Student: Which surface of the target does this minibinder cover? The target is a bacterial LTD domain-containing protein.

Target: MTPPVDPNAVLMTGENSFIRLSHDGGKTQSDRFSHWRVLWCPAGAGHALFAQSELGGGQTRVYSDNAAVARWLQRTIETLLFPAFADTSVPVITAEFDRAGDPRSTAVEIVNSGPDRIRLTWYDCIEPFVLNAPPGFNHRPIGVFSTFFPARSAQIEWNGRFATGQPWAEMRGDRQASSACLAWSETWVTPRG

Starting binder: MTKEEKKKKALVDIMTAYSVAIVQPGVDTSKFTDLAKKKIEAIMNGEDPDEIVKEFYKAIEER

Predicted starting complex, target first:
Amino acid sequence: MTPPVDPNAVLMTGENSFIRLSHDGGKTQSDRFSHWRVLWCPAGAGHALFAQSELGGGQTRVYSDNAAVARWLQRTIETLLFPAFADTSVPVITAEFDRAGDPRSTAVEIVNSGPDRIRLTWYDCIEPFVLNAPPGFNHRPIGVFSTFFPARSAQIEWNGRFATGQPWAEMRGDRQASSACLAWSETWVTPRG
Amino acid sequence: MTKEEKKKKALVDIMTAYSVAIVQPGVDTSKFTDLAKKKIEAIMNGEDPDEIVKEFYKAIEER
Repeated sequence: MTPPVDPNAVLMTGENSFIRLSHDGGKTQSDRFSHWRVLWCPAGAGHALFAQSELGGGQTRVYSDNAAVARWLQRTIETLLFPAFADTSVPVITAEFDRAGDPRSTAVEIVNSGPDRIRLTWYDCIEPFVLNAPPGFNHRPIGVFSTFFPARSAQIEWNGRFATGQPWAEMRGDRQASSACLAWSETWVTPRG
Repeated sequence: MTKEEKKKKALVDIMTAYSVAIVQPGVDTSKFTDLAKKKIEAIMNGEDPDEIVKEFYKAIEER
């Protein structure tokens, strides 16, 4: 197999799965969850969940099992995706991360900090695909090679309450996707030097 | 190549092969996810990147 990216440009490899919900077809977001499983970055390996939800009063929450990884994600990647998730005045809440299911059927990520238990579920899978977004694409200075498993449906359960917004359809290039998506392979890269 | 360059190349090789594998019909995605994590951990713990990549390719081919 031929690698799609220059290995000397790699910033991070792992996963970033997300759920974005809306009451109005994506015009405004009612909920945004960004789930990371980092296999390698300069700060190490670990998980992080960045959350902003009606269920949590609209405030940003950050959960992680490795705060150094969470802070690295904030200053390097989340600042480019959704700047509210890069707010380092928000404390990193120590949490455990568990996974169930499969991205081709029903996939579940569970985050448990003791006081908070959050369950993210993706289902009604859309045909998966690989997307290469090189540095400069969409005006981002860094690029990403992603394997997307989009889902037409998602559920957020937070401390026994369920979010009531819905995912919406999106296009990623010419491929059908969703505002709810699993990306179980993601490699982030800098411009080739 | 430096030691660090060999590690990064191995990470790219594993994640590229993994990415191509998990989009194929009938693949046990969770199994390959666990395998990729173990191989990356082995590399970061100092095992020979070239040997780990060979092991991963063999496991992918035998699925």

Tutor: The binder's two helices lie across a face of strands bearing target L39, W40, F145, T147, F149, W184 and S185, and reach the N-terminal segment and the G101 to R104 loop. All structures and outcomes here come from computation, so they are plausible but untested by experiment.

Student: Take S19F+I22W+I40F. Binder S19 hydrogen-bonds to target T147 and S185, I22 rests on target T147 and F149, and I40 on target L39.

Tutor: This mutant is expected to be a much weaker binder than the start, which remains the incumbent. It has no reliable docked arrangement. The added bulk probably doesn't fit, though no single change can be blamed.

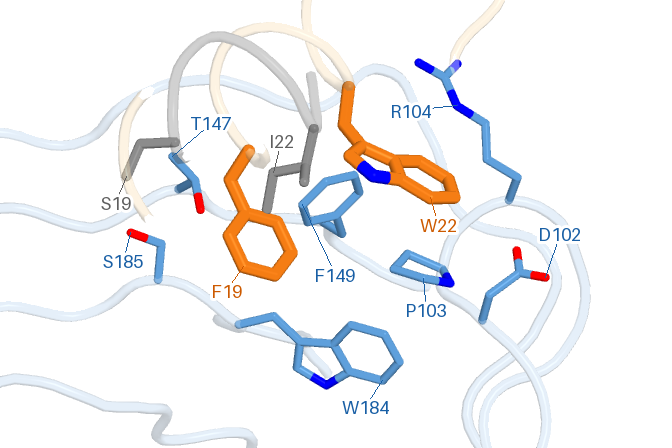
Binder I22W and S19F near target T147, F149 and S185, with old side chains gray, new ones orange and target residues blue. Dashes in these pictures mark polar contacts in a single prediction; only those that persist from model to model count as bonds in the text.

Student: What about S30N? In the second helix, the serine hydrogen-bonds to the backbone of target G101.

Tutor: That is computed to be strongly favorable and becomes the incumbent. Asparagine keeps the bond and also packs against target W184, so its extra length seems to let it serve both partners.

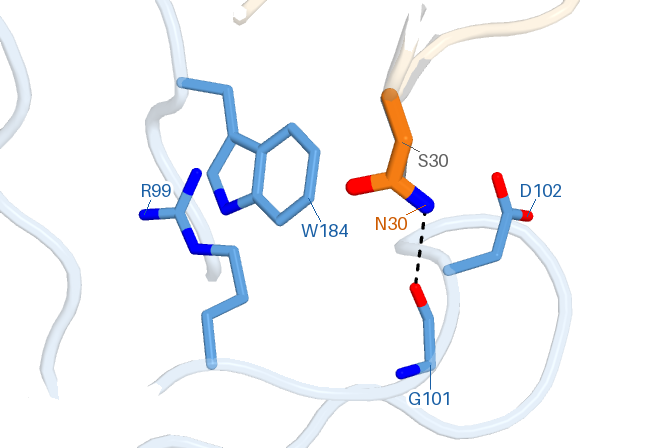
S30N beside target G101 and W184.

Student: And K7F+S19G+V20I, in the first helix? K7 and V20 have no lasting contacts, while S19 meets target F145, T147 and S185.

Tutor: We expect a stronger binder, and all three changes carry forward. F7 packs on target W40, G19 bonds through its backbone to target T147, and I20 grazes target V130. Binder M15 gains a backbone bond to target S185. Glycine may let the helix settle closer, but the credit is shared.

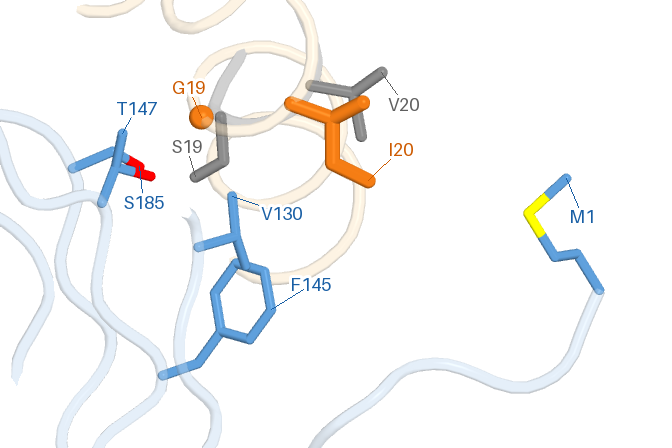
S19G and V20I with target V130, F145, T147 and S185.

Student: T33 leans on target W184. What does T33S do?

Tutor: It is computed to be favorable and joins the incumbent. Serine stays against W184 and adds a hydrogen bond to target R37. Dropping the methyl group perhaps frees the hydroxyl to face the arginine.

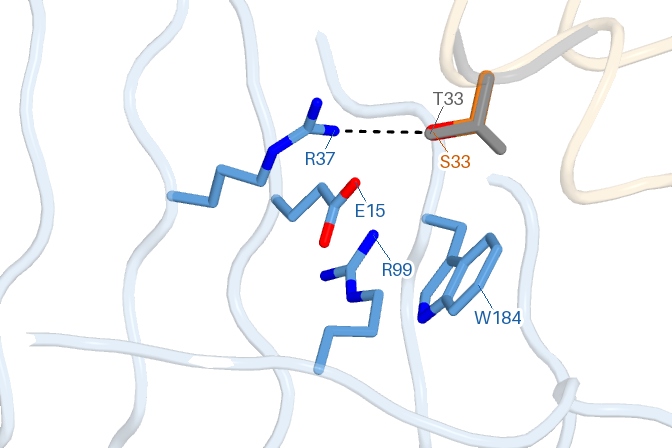
T33S near target R37 and W184.

Student: How about V23T? Valine contacts target P128, F129 and V130, and its backbone bonds to target R104.

Tutor: The prediction hardly moves, so valine stays. The similarly shaped threonine keeps F129 and the R104 bond, suggesting that the other contacts matter little.

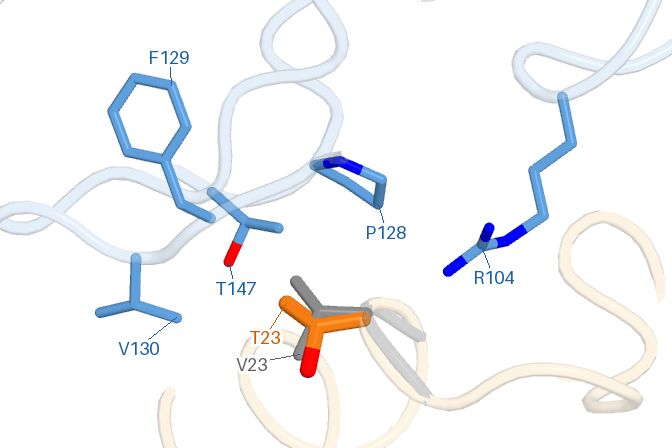
V23T among target R104, P128, F129 and V130.

Student: Consider Y18M+G19S+N30D. Y18 bonds to the backbone of target W184 and packs on W184 and S185, G19 bonds to target T147, and N30 engages target G101 and W184.

Tutor: The combination is expected to be a weaker binder and is dropped. M18 keeps only S185, S19 bonds to T147 and S185, and D30 merely brushes its neighbors. Aspartate lacks asparagine's hydrogen-bond donor and brings negative charge near target D102, a plausible cost that this mutant doesn't isolate.

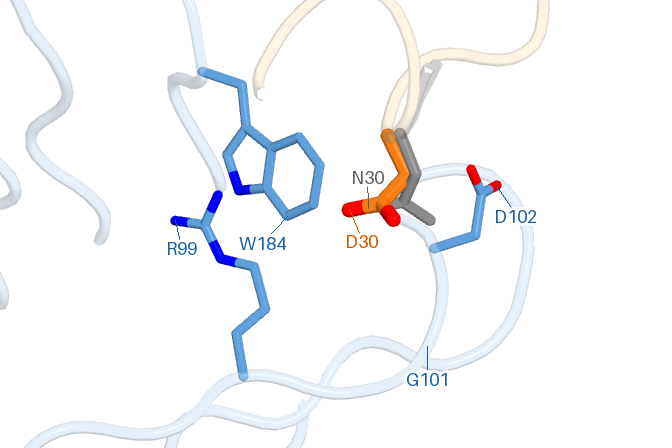
N30D near target R99, G101, D102 and W184.

Student: What of I22E, where isoleucine lies on target T147 and F149?

Tutor: It is computed to be unfavorable, so I22 remains. Glutamate keeps both contacts and bonds to T147 and, through its backbone, to target R104, while binder Y18 and G19 lose their hydrogen bonds. Partly burying a charge beside F149 probably costs more than the new bonds repay.

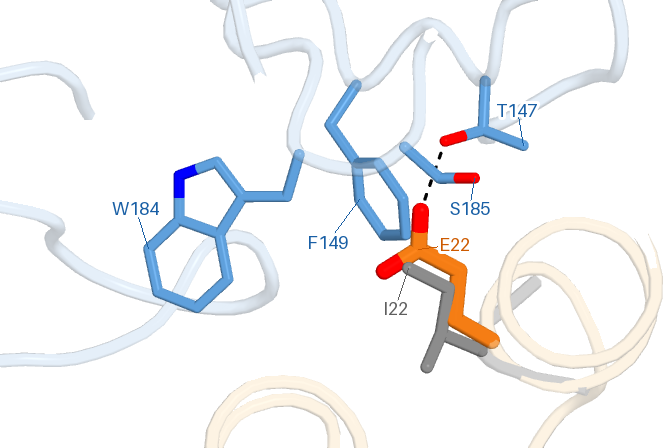
I22E beside target T147 and F149.

Student: Late in the second helix, M44 touches target W40. How does M44V fare?

Tutor: It is computed to be neutral and isn't kept. Valine still reaches W40, so methionine's length appears unnecessary.

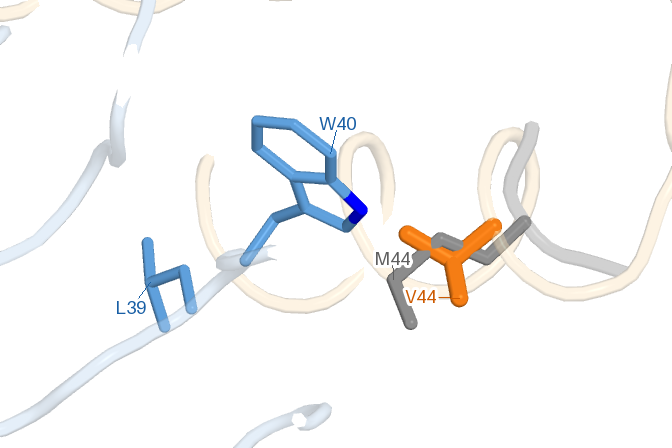
M44V with target L39 and W40.

Student: And Q24F? This loop residue's backbone bonds to target R104.

Tutor: Expected binding is about the same, and glutamine stays. Phenylalanine only skims R104, without the bond, which suggests that this position contributes little.

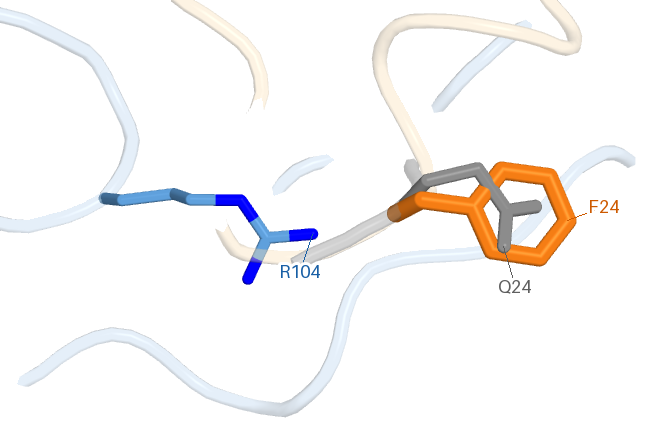
Q24F next to target R104.

Student: Take K9L+M15V+S33K. K9 touches target P7; M15 spans target T13, G14, L39 and S185; S33 meets target R37 and W184.

Tutor: This is expected to be a far weaker binder, and the incumbent stands. L9 touches target V5 and P7, but V15 keeps only S185, and K33 loses the R37 bond. Shortening methionine may leave a gap, and lysine may repel the arginine, but their effects can't be separated.

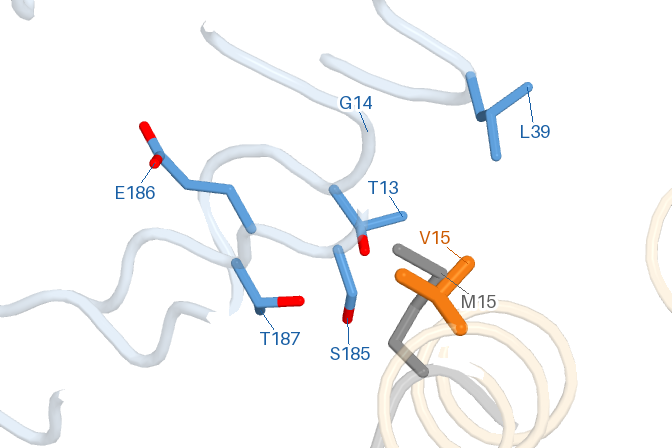
M15V with target T13, G14, L39 and S185.

Student: E5 only grazes target N8. What about E5M?

Tutor: It is computed to make no real difference and is left out. Methionine packs on N8, but a contact at the exposed rim probably adds little.

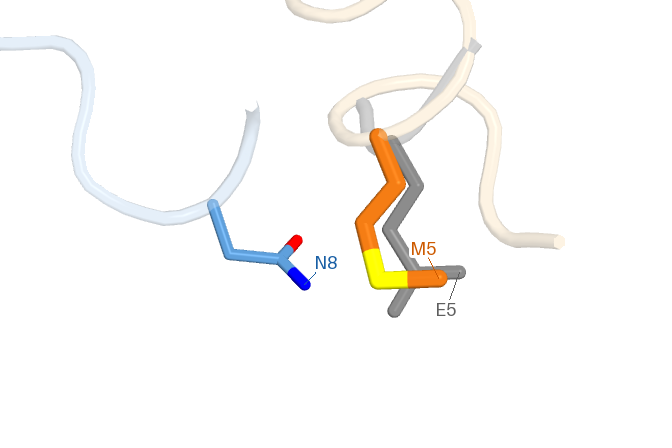
E5M beside target N8.

Student: What happens with G19P, given glycine's backbone bond to target T147?

Tutor: That change is computed to be highly unfavorable, so glycine stays. Proline packs on target F145 and S185, but the T147 bond goes, as does binder M15's bond to S185. Proline has no amide hydrogen and tends to bend a helix, which likely disturbs this close fit.

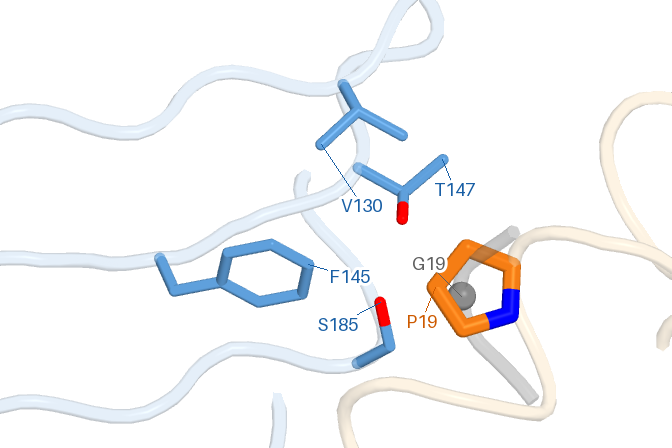
G19P among target F145, T147 and S185.

Student: How about K8L+T29S+I40T? K8 lies on target P7 and W40, T29 on target P103 and W184, and I40 on target L39.

Tutor: We expect a much weaker binder and keep the incumbent. All those contacts vanish: L8 touches target V5, S29 just reaches target R99, and T40 meets target T13. The shorter side chains may let the binder slip, with no one change singled out.

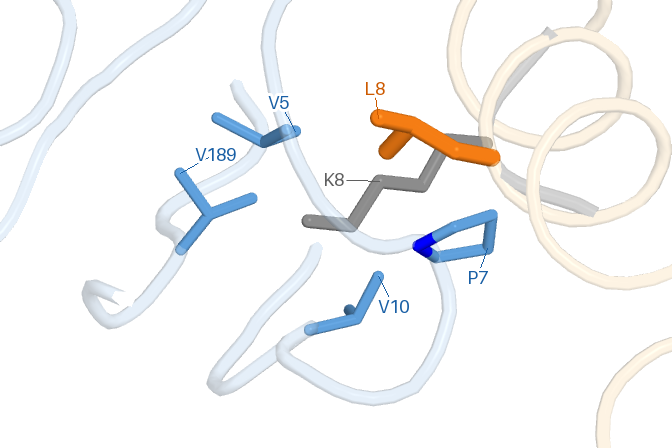
K8L near target V5, P7 and V10, with the old binder overlaid on the new pose.

Student: And M15T+T16N+I22M? M15 covers target T13, G14, L39 and S185, T16 touches target P4 and F145, and I22 target T147 and F149.

Tutor: Together they are computed to be strongly unfavorable, and none is kept. T15 loses G14 and L39, N16 bonds to target T187, and M22 trades T147 for target W184. Both mutants that shorten M15 lose L39, hinting that its reach matters, though both carry other changes.

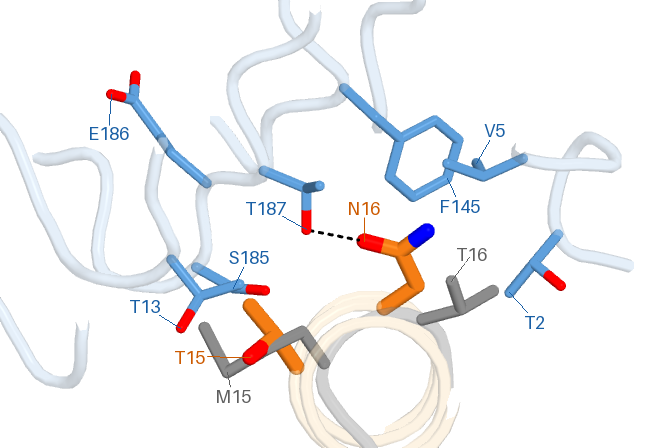
M15T and T16N with target T13, F145, S185 and T187.

Student: K9 rests on target P7. What does K9N do?

Tutor: Expected binding is essentially unchanged, and lysine stays. Asparagine also touches P7, so the charge seems dispensable.

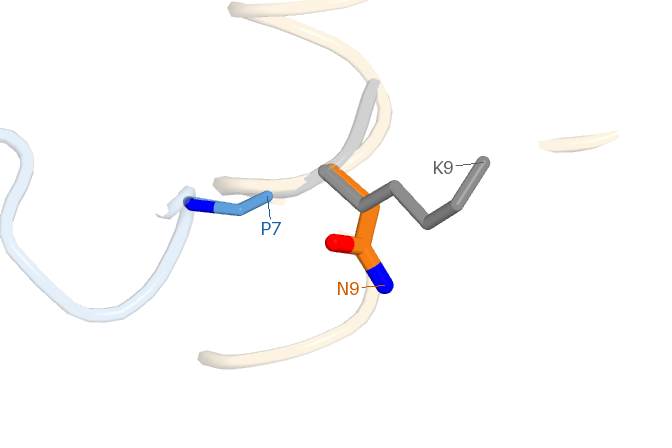
K9N beside target P7.

Student: What about M44K, replacing the methionine against target W40?

Tutor: It is computed to be neutral and isn't adopted. Lysine gives up W40 and bonds to the backbone of target L39. Since valine also serves, this looks like a tolerant edge position.

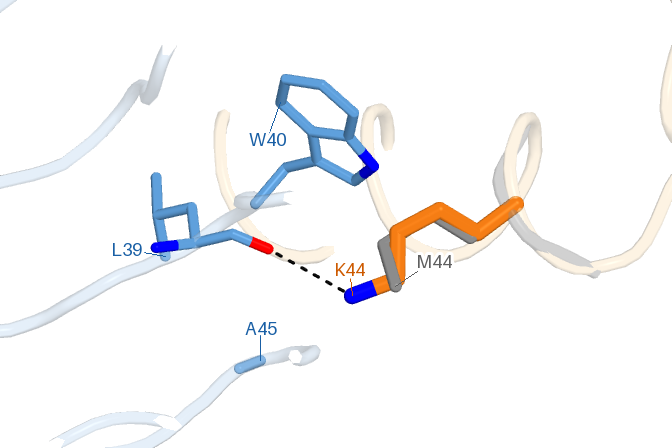
M44K near target L39 and W40.

Student: And Y18L? Tyrosine packs on target W184 and S185 and bonds to the W184 backbone.

Tutor: The mutant is expected to bind about as well, so tyrosine remains. Leucine keeps only S185, and binder G19 loses its bond to target T147, while binder I22 gains target W184. Either that packing compensates or those bonds are individually dispensable.

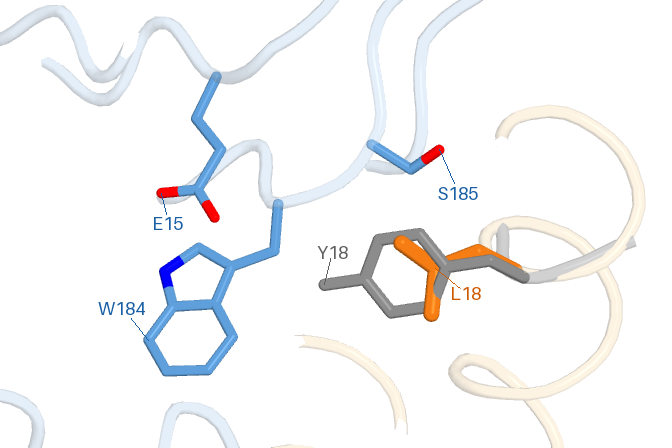
Y18L with target W184 and S185.

Student: K37 packs on target L39. How does K37Y fare?

Tutor: It is computed to be unfavorable, and lysine stays. Tyrosine keeps L39, packs on target R37 and bonds to target E15, but binder Y18 loses target W184 and binder L11 loses target T13. The ring may nudge the first helix aside, although the contacts don't fully explain the result.

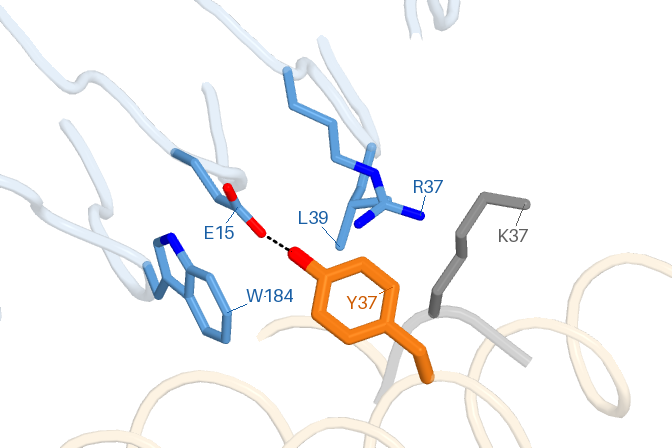
K37Y among target E15, R37, L39 and W184.

Student: Which design is best overall?

Tutor: The one carrying K7F+S19G+V20I+S30N+T33S, which is expected to be a much stronger binder than the start.

Final binder: MTKEEKFKKALVDIMTAYGIAIVQPGVDTNKFSDLAKKKIEAIMNGEDPDEIVKEFYKAIEER

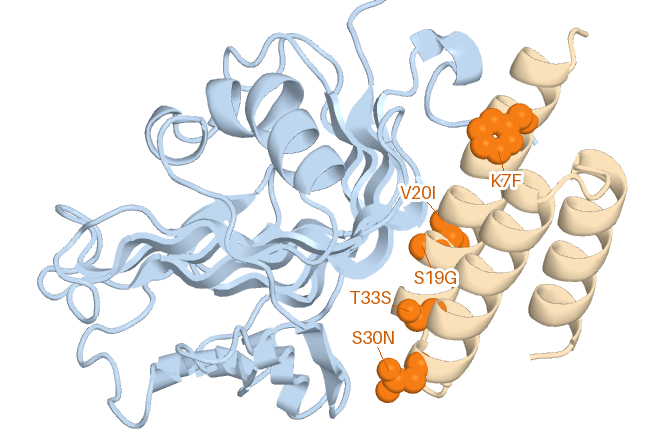
The final complex, with the target pale blue, the binder pale orange and side chains that differ from the start as orange spheres.

Student: So what does this target want from a binder?

Tutor: The predictions most clearly favor small, neutral polar side chains around target W184: asparagine at binder position 30, bonding to target G101, and serine at 33, bonding to target R37. They also favor uncharged isoleucine at 22, against target T147 and F149.

On evidence from combined changes, they prefer glycine at 19, a long hydrophobic residue at 15 reaching target L39, and phenylalanine at 7 on target W40, with binder K8, T29 and I40 left in place. Positions 5, 9, 18, 23, 24 and 44 tolerate the substitutions tried.

They disfavor proline at 19, glutamate at 22, tyrosine at 37, and aromatics at 19, 22 and 40 together. New hydrogen bonds alone are no assurance of better predicted binding, and seem to help most when the surrounding fit is preserved.